# Fitting a nanobody to an SMI1/KNR4 family protein

A surface that mixes acidic side chains, hydrophobic patches and glycine-rich loops poses a chemical problem: a binder must cover the greasy parts without stripping water from polar groups that it cannot partner. Our target, an SMI1/KNR4 family protein from an unclassified Verrucomicrobium (possibly a single domain of it), offers such a surface. All structures and binding changes described here come from a prediction model, and none is measured.

Target sequence: MKVVASLFPPGANQDVIRAVRAVLPAAVPDDYFEFLARSDGGEVGFDEDDPAWFDCLQLYSSSEMLSLRSVFEELWPTFVVIGSDGGTQHLAYDMTAGEPWPLVMHLPGSGSTRVAATMTELAERYFRPVGEVIA

Starting nanobody: DVQLVESGGGVVQPGGSLRLSCVASGYPVSELLMGWYRQAPGKEREKVAHILRSGLTNYADSAKGRFTISRDESKNTVYLQMNSLRPEDTAAYYCRAGFYYEPKVYWGQGTLVTVSS

The predicted pose of the binder on its target:
Amino acid sequence: MKVVASLFPPGANQDVIRAVRAVLPAAVPDDYFEFLARSDGGEVGFDEDDPAWFDCLQLYSSSEMLSLRSVFEELWPTFVVIGSDGGTQHLAYDMTAGEPWPLVMHLPGSGSTRVAATMTELAERYFRPVGEVIA
Amino acid sequence: DVQLVESGGGVVQPGGSLRLSCVASGYPVSELLMGWYRQAPGKEREKVAHILRSGLTNYADSAKGRFTISRDESKNTVYLQMNSLRPEDTAAYYCRAGFYYEPKVYWGQGTLVTVSS
Repeated sequence: MKVVASLFPPGANQDVIRAVRAVLPAAVPDDYFEFLARSDGGEVGFDEDDPAWFDCLQLYSSSEMLSLRSVFEELWPTFVVIGSDGGTQHLAYDMTAGEPWPLVMHLPGSGSTRVAATMTELAERYFRPVGEVIA
Repeated sequence: DVQLVESGGGVVQPGGSLRLSCVASGYPVSELLMGWYRQAPGKEREKVAHILRSGLTNYADSAKGRFTISRDESKNTVYLQMNSLRPEDTAAYYCRAGFYYEPKVYWGQGTLVTVSS
């Protein structure tokens, strides 16, 4: 599949990142926060048509994390939700899989599909410039 | 709950144009992943275009260069401008809203587009 749309905002400042750390579990890996320092969230779109996969991936900004954390903690207490496919799946750290927590696309009622071991791996694979092919 | 009402479908000659509208209620379109899908008889429903919350757009190969998705936040409406229409564009066209903060997707009832001489 190929990246057909992407937006990577300027990174969040360290005071905002510190606030996000304070509302998340301590075991959330550092490379997630390092990504926020480079890009305060992000959006990518793909030419993927497979209904069992995602064709869009949105990572929440730091301000969205601050406002949404308590909502997702109540809904899905065993996940740290950090994004969405803009549909029924959400990107999350899976706290049930043991530390270091993998990143999954979570589909409520159906389960989770592992998409990366780390935020660094996820970003290197999916959060890429327009025109790049993803295998 | 989000409700979606499509309009603007009809019969048009090859090479013609149509503008589809999807009026949403119950939630701002600026906070949703909005999109258009189509289904021709005997075929699977396929993506035509998405407009992401940021305003970024994503098109199927068959739509690139001919179709434009846009939104008007003041009218809570998403559009599909379809130019240079071909007989293979004949399908029922559906508006789709994907929720950013919940695992929910909503569909409209569809509007029929027929491209024939």

Numbering runs sequentially along each chain, with no antibody scheme applied. Each mutant is built on the running best and compared with it.

## The three binding loops

The first mutant changes Arg96 to Ala and Phe99 to Met in the nanobody's CDR3, and it is predicted to bind far more weakly. Both original residues only graze the target's Gly86–Gly87 loop, and the mutant cannot be placed reliably. Such light contacts do not explain the drop, though either residue might support the shape of CDR3.

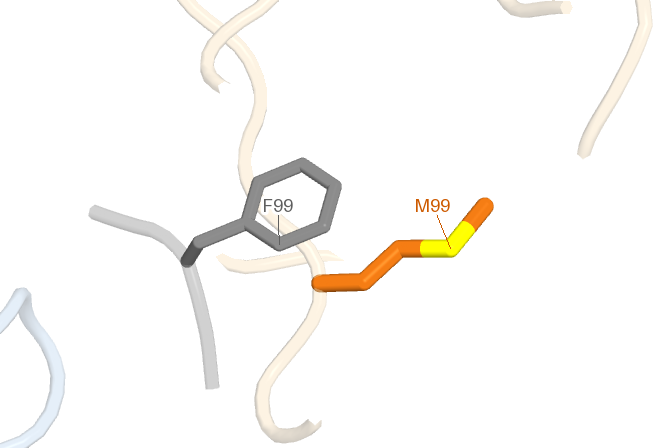
Phe99 to Met, with the old side chain gray and the new one orange; target residues, blue in these close-ups, are too distant to appear here. In every panel, a dashed line is a polar contact in that particular model; a bond that most other predictions lack is treated as absent in the text.

With Leu33 to Asn in CDR1, predicted binding is reduced. The leucine rests against the target's Cys56 and Gly86, while the model finds no trustworthy arrangement for the mutant. Losing nonpolar contact may be the cost in this setting.

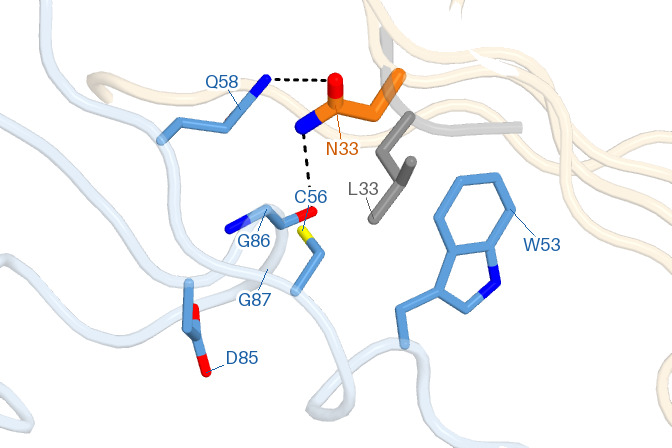
Leu33 to Asn, with target residues including Cys56, Gln58 and Gly86.

Pairing Ser54 to Ala in CDR2 with Val105 to Thr in CDR3 ranks far lower. Ser54 hydrogen-bonds to the target's Glu43 through both backbone and side chain, and Val105 lies against the target's Gly87. The substitutions remove one hydroxyl and introduce another at a nonpolar contact, but the mutant's placement is uncertain and neither can be singled out. The starting design remains the running best.

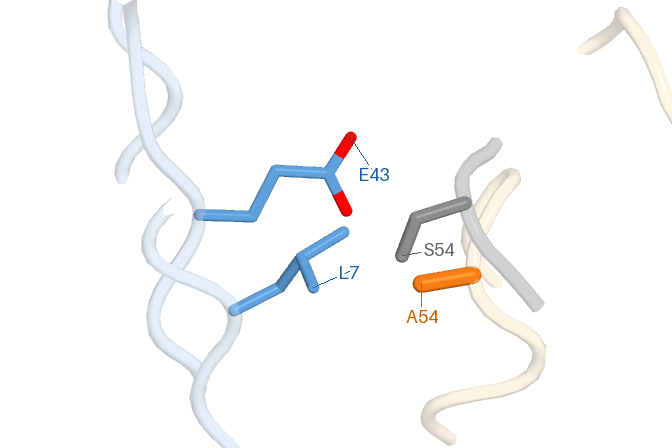
Ser54 to Ala, beside the target's Leu7 and Glu43.

## CDR2 and CDR1 along the target's strands

Leu52 to Phe in CDR2 is predicted to bind more tightly. The leucine touches the target's Glu43, whereas the ring extends over Val44, Gly45 and Cys56 as well. Elsewhere, the nanobody's Tyr101 gains contact with the target's Glu64. Broader coverage of the strands plausibly helps in this background, and Phe52 is carried forward.

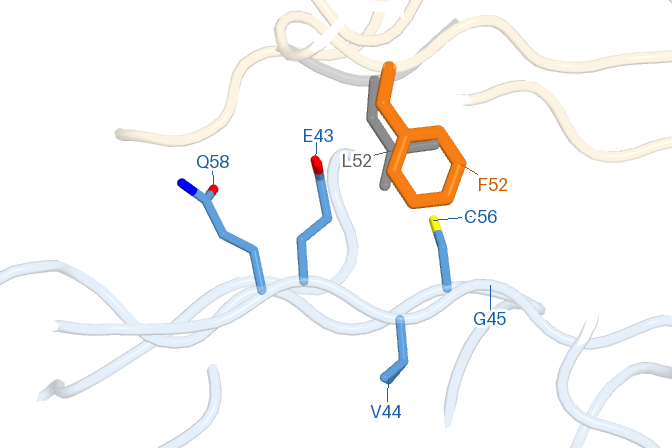
Leu52 to Phe, with the target's Glu43, Val44, Gly45, Cys56 and Gln58.

Changing Asn58 to Phe, also in CDR2, improves predicted binding. The asparagine touches the target's Val4 and Gly45 and hydrogen-bonds to the backbone of Phe46 and Asp55. The ring gives up those bonds and lies across Val4, Ala5, Gly45 and Cys56, while the nanobody's Lys47 picks up the target's Glu48. Burying this mostly nonpolar patch seems to outweigh the lost bonds. Phe58 joins the running best.

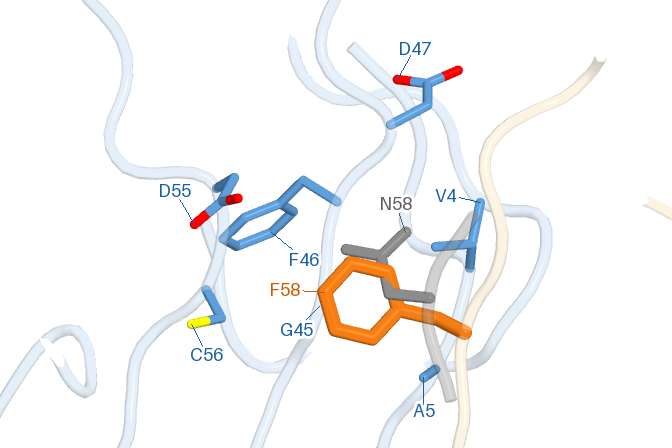
Asn58 to Phe, amid target residues including Val4, Ala5, Gly45 and Cys56.

Leu33 to Asn, now tried alongside both phenylalanines, ranks higher and is kept. The leucine here touches only the target's Gly86, and the amide replaces that contact with a hydrogen bond to Gln58. The nanobody's Leu56 gains the target's Leu7 and Glu43, although Lys47, Tyr100 and Tyr101 each give up some contact. One reading of the reversal is that the added rings now cover the target's Cys56, freeing position 33 for a polar role.

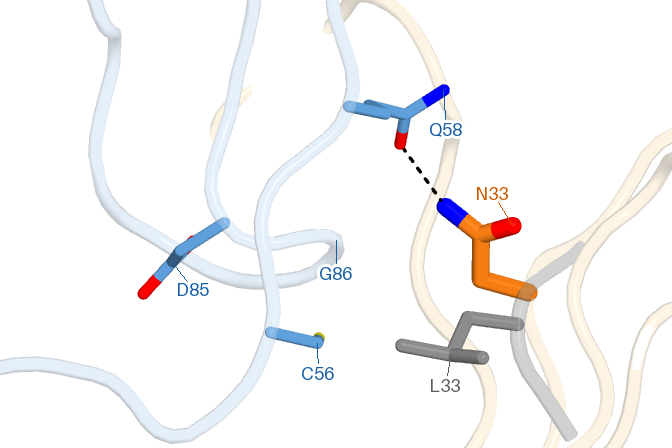
Leu33 to Asn, near the target's Cys56, Gln58, Asp85 and Gly86.

Arg53 to His in CDR2 is expected to hurt considerably. Arginine forms a salt bridge with Glu64 on a target helix. Histidine hydrogen-bonds to Glu64 and Gln58, but it is shorter and mostly uncharged, which suggests that this acidic spot needs the positive charge.

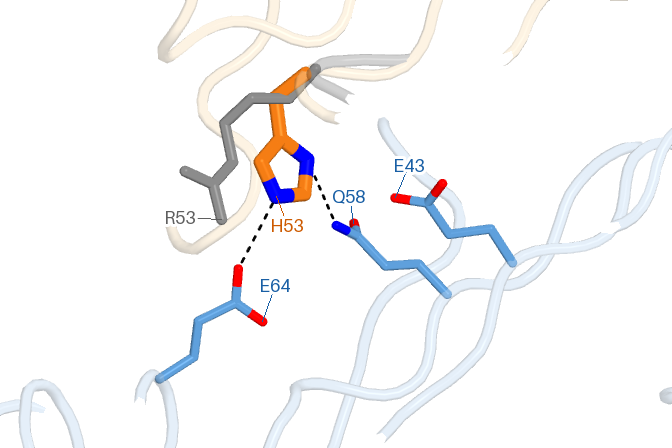
Arg53 to His, with the target's Glu43, Gln58 and Glu64.

Predicted binding falls sharply with Phe52 to Asn. The ring covers the target's Glu43, Val44 and Cys56, and without it the model cannot settle on a complex. A small polar amide is probably a poor cover for this surface.

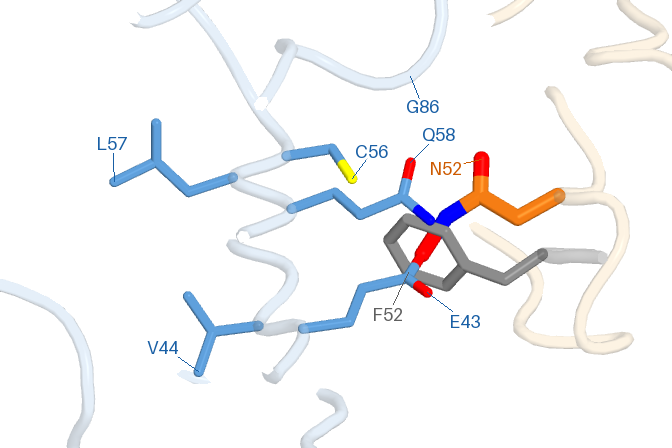
Phe52 to Asn, with target residues including Glu43, Val44 and Cys56.

## CDR3 and the neighboring loops

Combining Phe58 to Val in CDR2 with Tyr101 to Asn in CDR3 ranks much lower. Valine retains only the target's Gly45 from the ring's broad footprint, and Asn101 still touches the target's helical Leu68 but loses Phe72. Contacts also shift around the nanobody's Phe52, Leu56 and Pro103. Both substitutions shrink hydrophobic coverage, so either could be responsible.

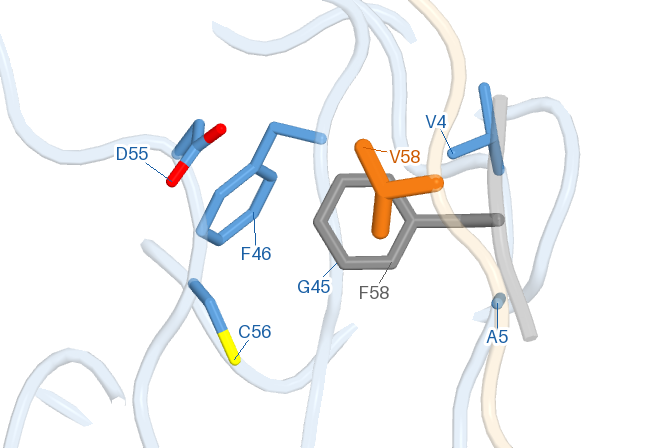
Phe58 to Val, with target residues including Val4, Ala5, Gly45 and Cys56.

The mutant carrying Phe52 to Leu in CDR2 and Phe99 to Val in CDR3 is predicted to bind much more tightly. Leu52 keeps the target's Glu43 and Cys56 while releasing Val44. Phe99 only brushes the target's Gly87, and valine makes no consistent contact. Meanwhile, the nanobody's Arg53 gains a salt bridge to the target's Glu43, perhaps because it has more room. This mutant alone cannot apportion the credit, and both substitutions enter the running best.

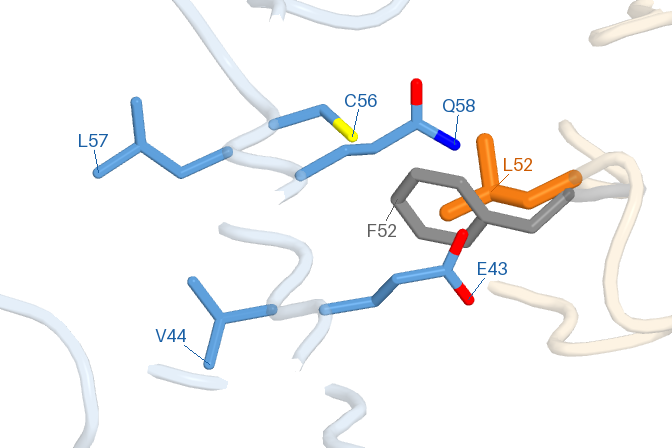
Phe52 to Leu, with target residues including Glu43, Val44 and Cys56.

Asn33 to Phe in CDR1, together with Val105 to Ile in CDR3, greatly reduces predicted binding. Asn33 hydrogen-bonds to the target's Gln58, and Val105 sits against its Gly87 and Thr88. Phenylalanine cannot make that bond, and either larger side chain might crowd the target's loop. With no dependable structure for the mutant, these remain guesses.

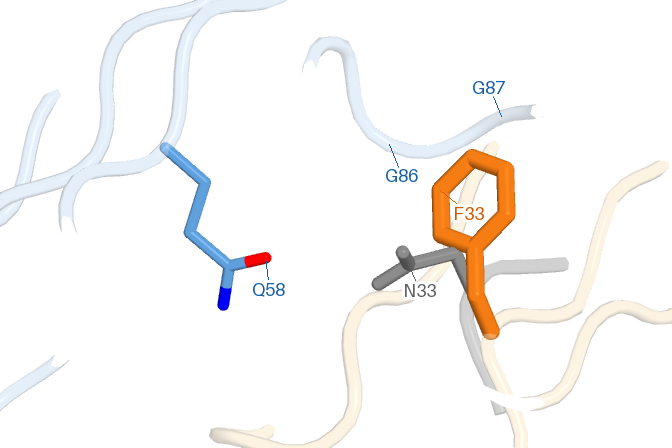
Asn33 to Phe, near the target's Gln58, Gly86 and Gly87.

Tyr100 to Phe plus Tyr101 to Glu, both in CDR3, is expected to hurt badly. Phe100 preserves the backbone hydrogen bond to the target's Tyr60 and still touches Glu64 and Leu68, but no longer nestles against Tyr60. Glu101 keeps the target's Leu68 and loses Phe72. A carboxylate seems ill suited to that hydrophobic helix face, although the missing hydroxyl at position 100 may also matter.

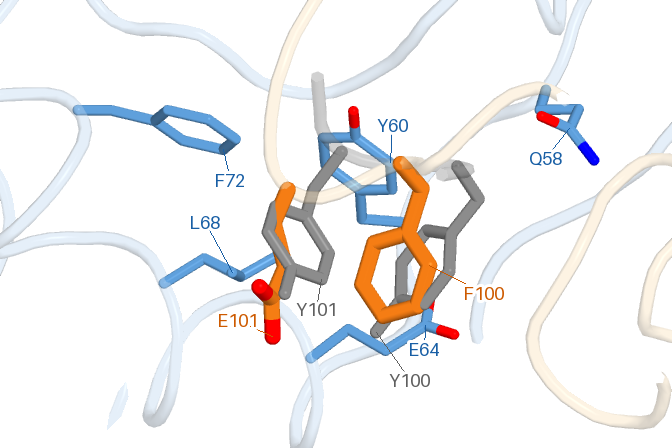
Tyr100 to Phe and Tyr101 to Glu, with the target's Gln58, Tyr60, Glu64, Leu68 and Phe72.

Leu52 to Phe, this time with Val99 in place, ranks far lower. Both side chains touch the target's Glu43 and Cys56, so the ring adds no coverage. The nanobody's Arg53 loses its bridge to Glu43, and its Pro103 loses the target's Thr88 and His90. This single substitution shows that leucine is favored in the present background, possibly because the ring now disturbs how the other residues seat.

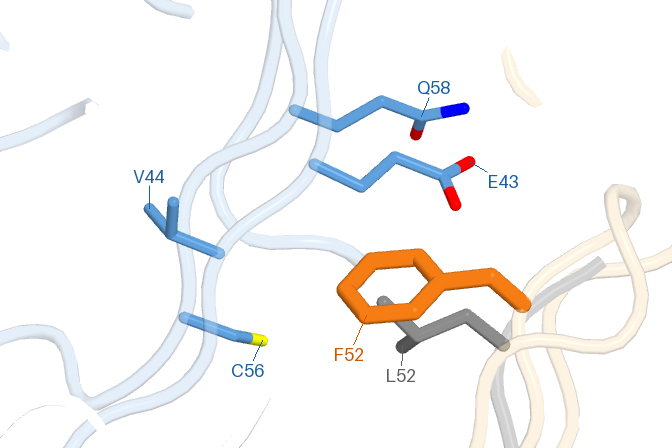
Leu52 to Phe, beside the target's Glu43, Val44, Cys56 and Gln58.

Arg96 to Tyr in CDR3 is predicted to bind far more weakly. Where arginine only skims the target's loop, tyrosine hydrogen-bonds to the Gly86 backbone and presses against Gly87. The nanobody's Leu52 and Pro103 gain contacts too, but its Arg53 loses the bridge to the target's Glu43 and its Leu56 leaves the target's Ser6 and Leu7. The new contacts appear to come at the price of shifting CDR2.

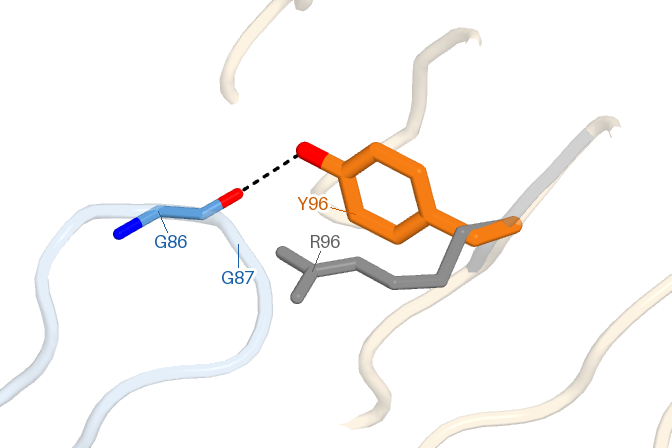
Arg96 to Tyr by the target's Gly86 and Gly87, with the old binder laid onto the new pose.

With Glu102 to Asp in CDR3, predicted binding is strongly reduced. Either acid makes only glancing contact with the target's Gly87, so the contacts offer no explanation. The shorter side chain might alter the loop's conformation.

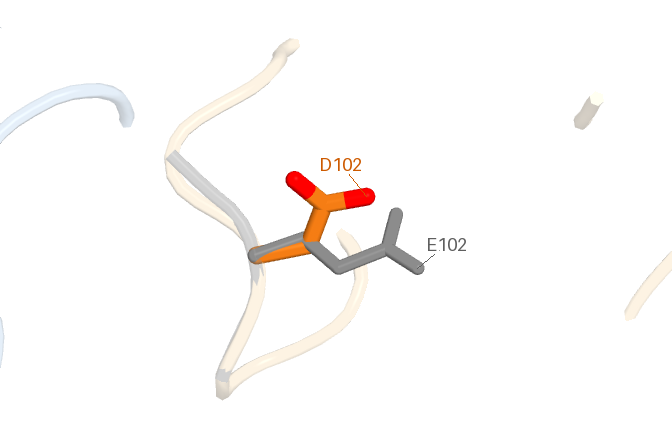
Glu102 to Asp, with no target residue near enough to be drawn.

## The whole interface

The best design overall is the mutant that introduced Val99 and restored Leu52. It differs from the start by Leu33 to Asn, Asn58 to Phe and Phe99 to Val, and it is predicted to bind far more tightly, with a confidently modelled interface.

Final nanobody: DVQLVESGGGVVQPGGSLRLSCVASGYPVSELNMGWYRQAPGKEREKVAHILRSGLTFYADSAKGRFTISRDESKNTVYLQMNSLRPEDTAAYYCRAGVYYEPKVYWGQGTLVTVSS

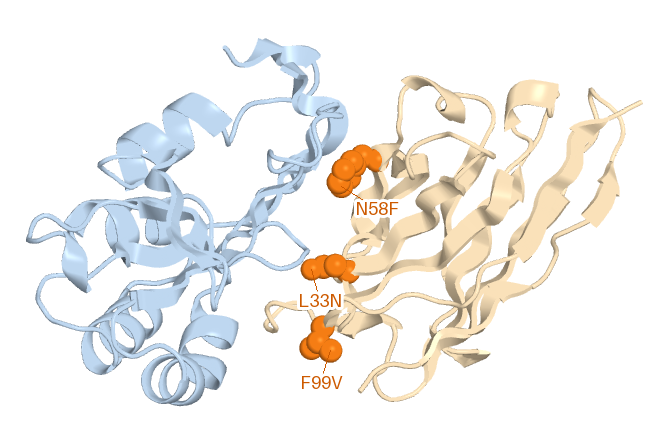
The final complex, with the target pale blue, the nanobody pale orange and the side chains that differ from the start as orange spheres.

Along the target's strands, the predictions favor an aromatic ring at nanobody position 58, covering Val4, Ala5, Gly45 and Cys56. They also favor a hydrophobic residue at position 52, where leucine suits the final background. Once that surface is covered, Asn33 is preferred as a partner for the target's Gln58.

The target's acids are met by positive charges and hydrogen-bond donors. Arg53 bridges Glu43 and Glu64, Ser54 bonds to Glu43, and Lys47 and His50, never varied here, engage Asp55. In CDR3, Tyr100 and Tyr101 cover the target's Tyr60, Leu68 and Phe72, while Pro103 and Val105 fit around its Gly87, Thr88 and His90. The support for both tyrosines, Ser54 and Val105 comes only from paired substitutions.

The predictions argue against weakening the charge at nanobody position 53, placing a small polar residue at 52, or shrinking the aromatic footprint. They also caution against treating Arg96 and Glu102 as free to change merely because they make so little contact with the target.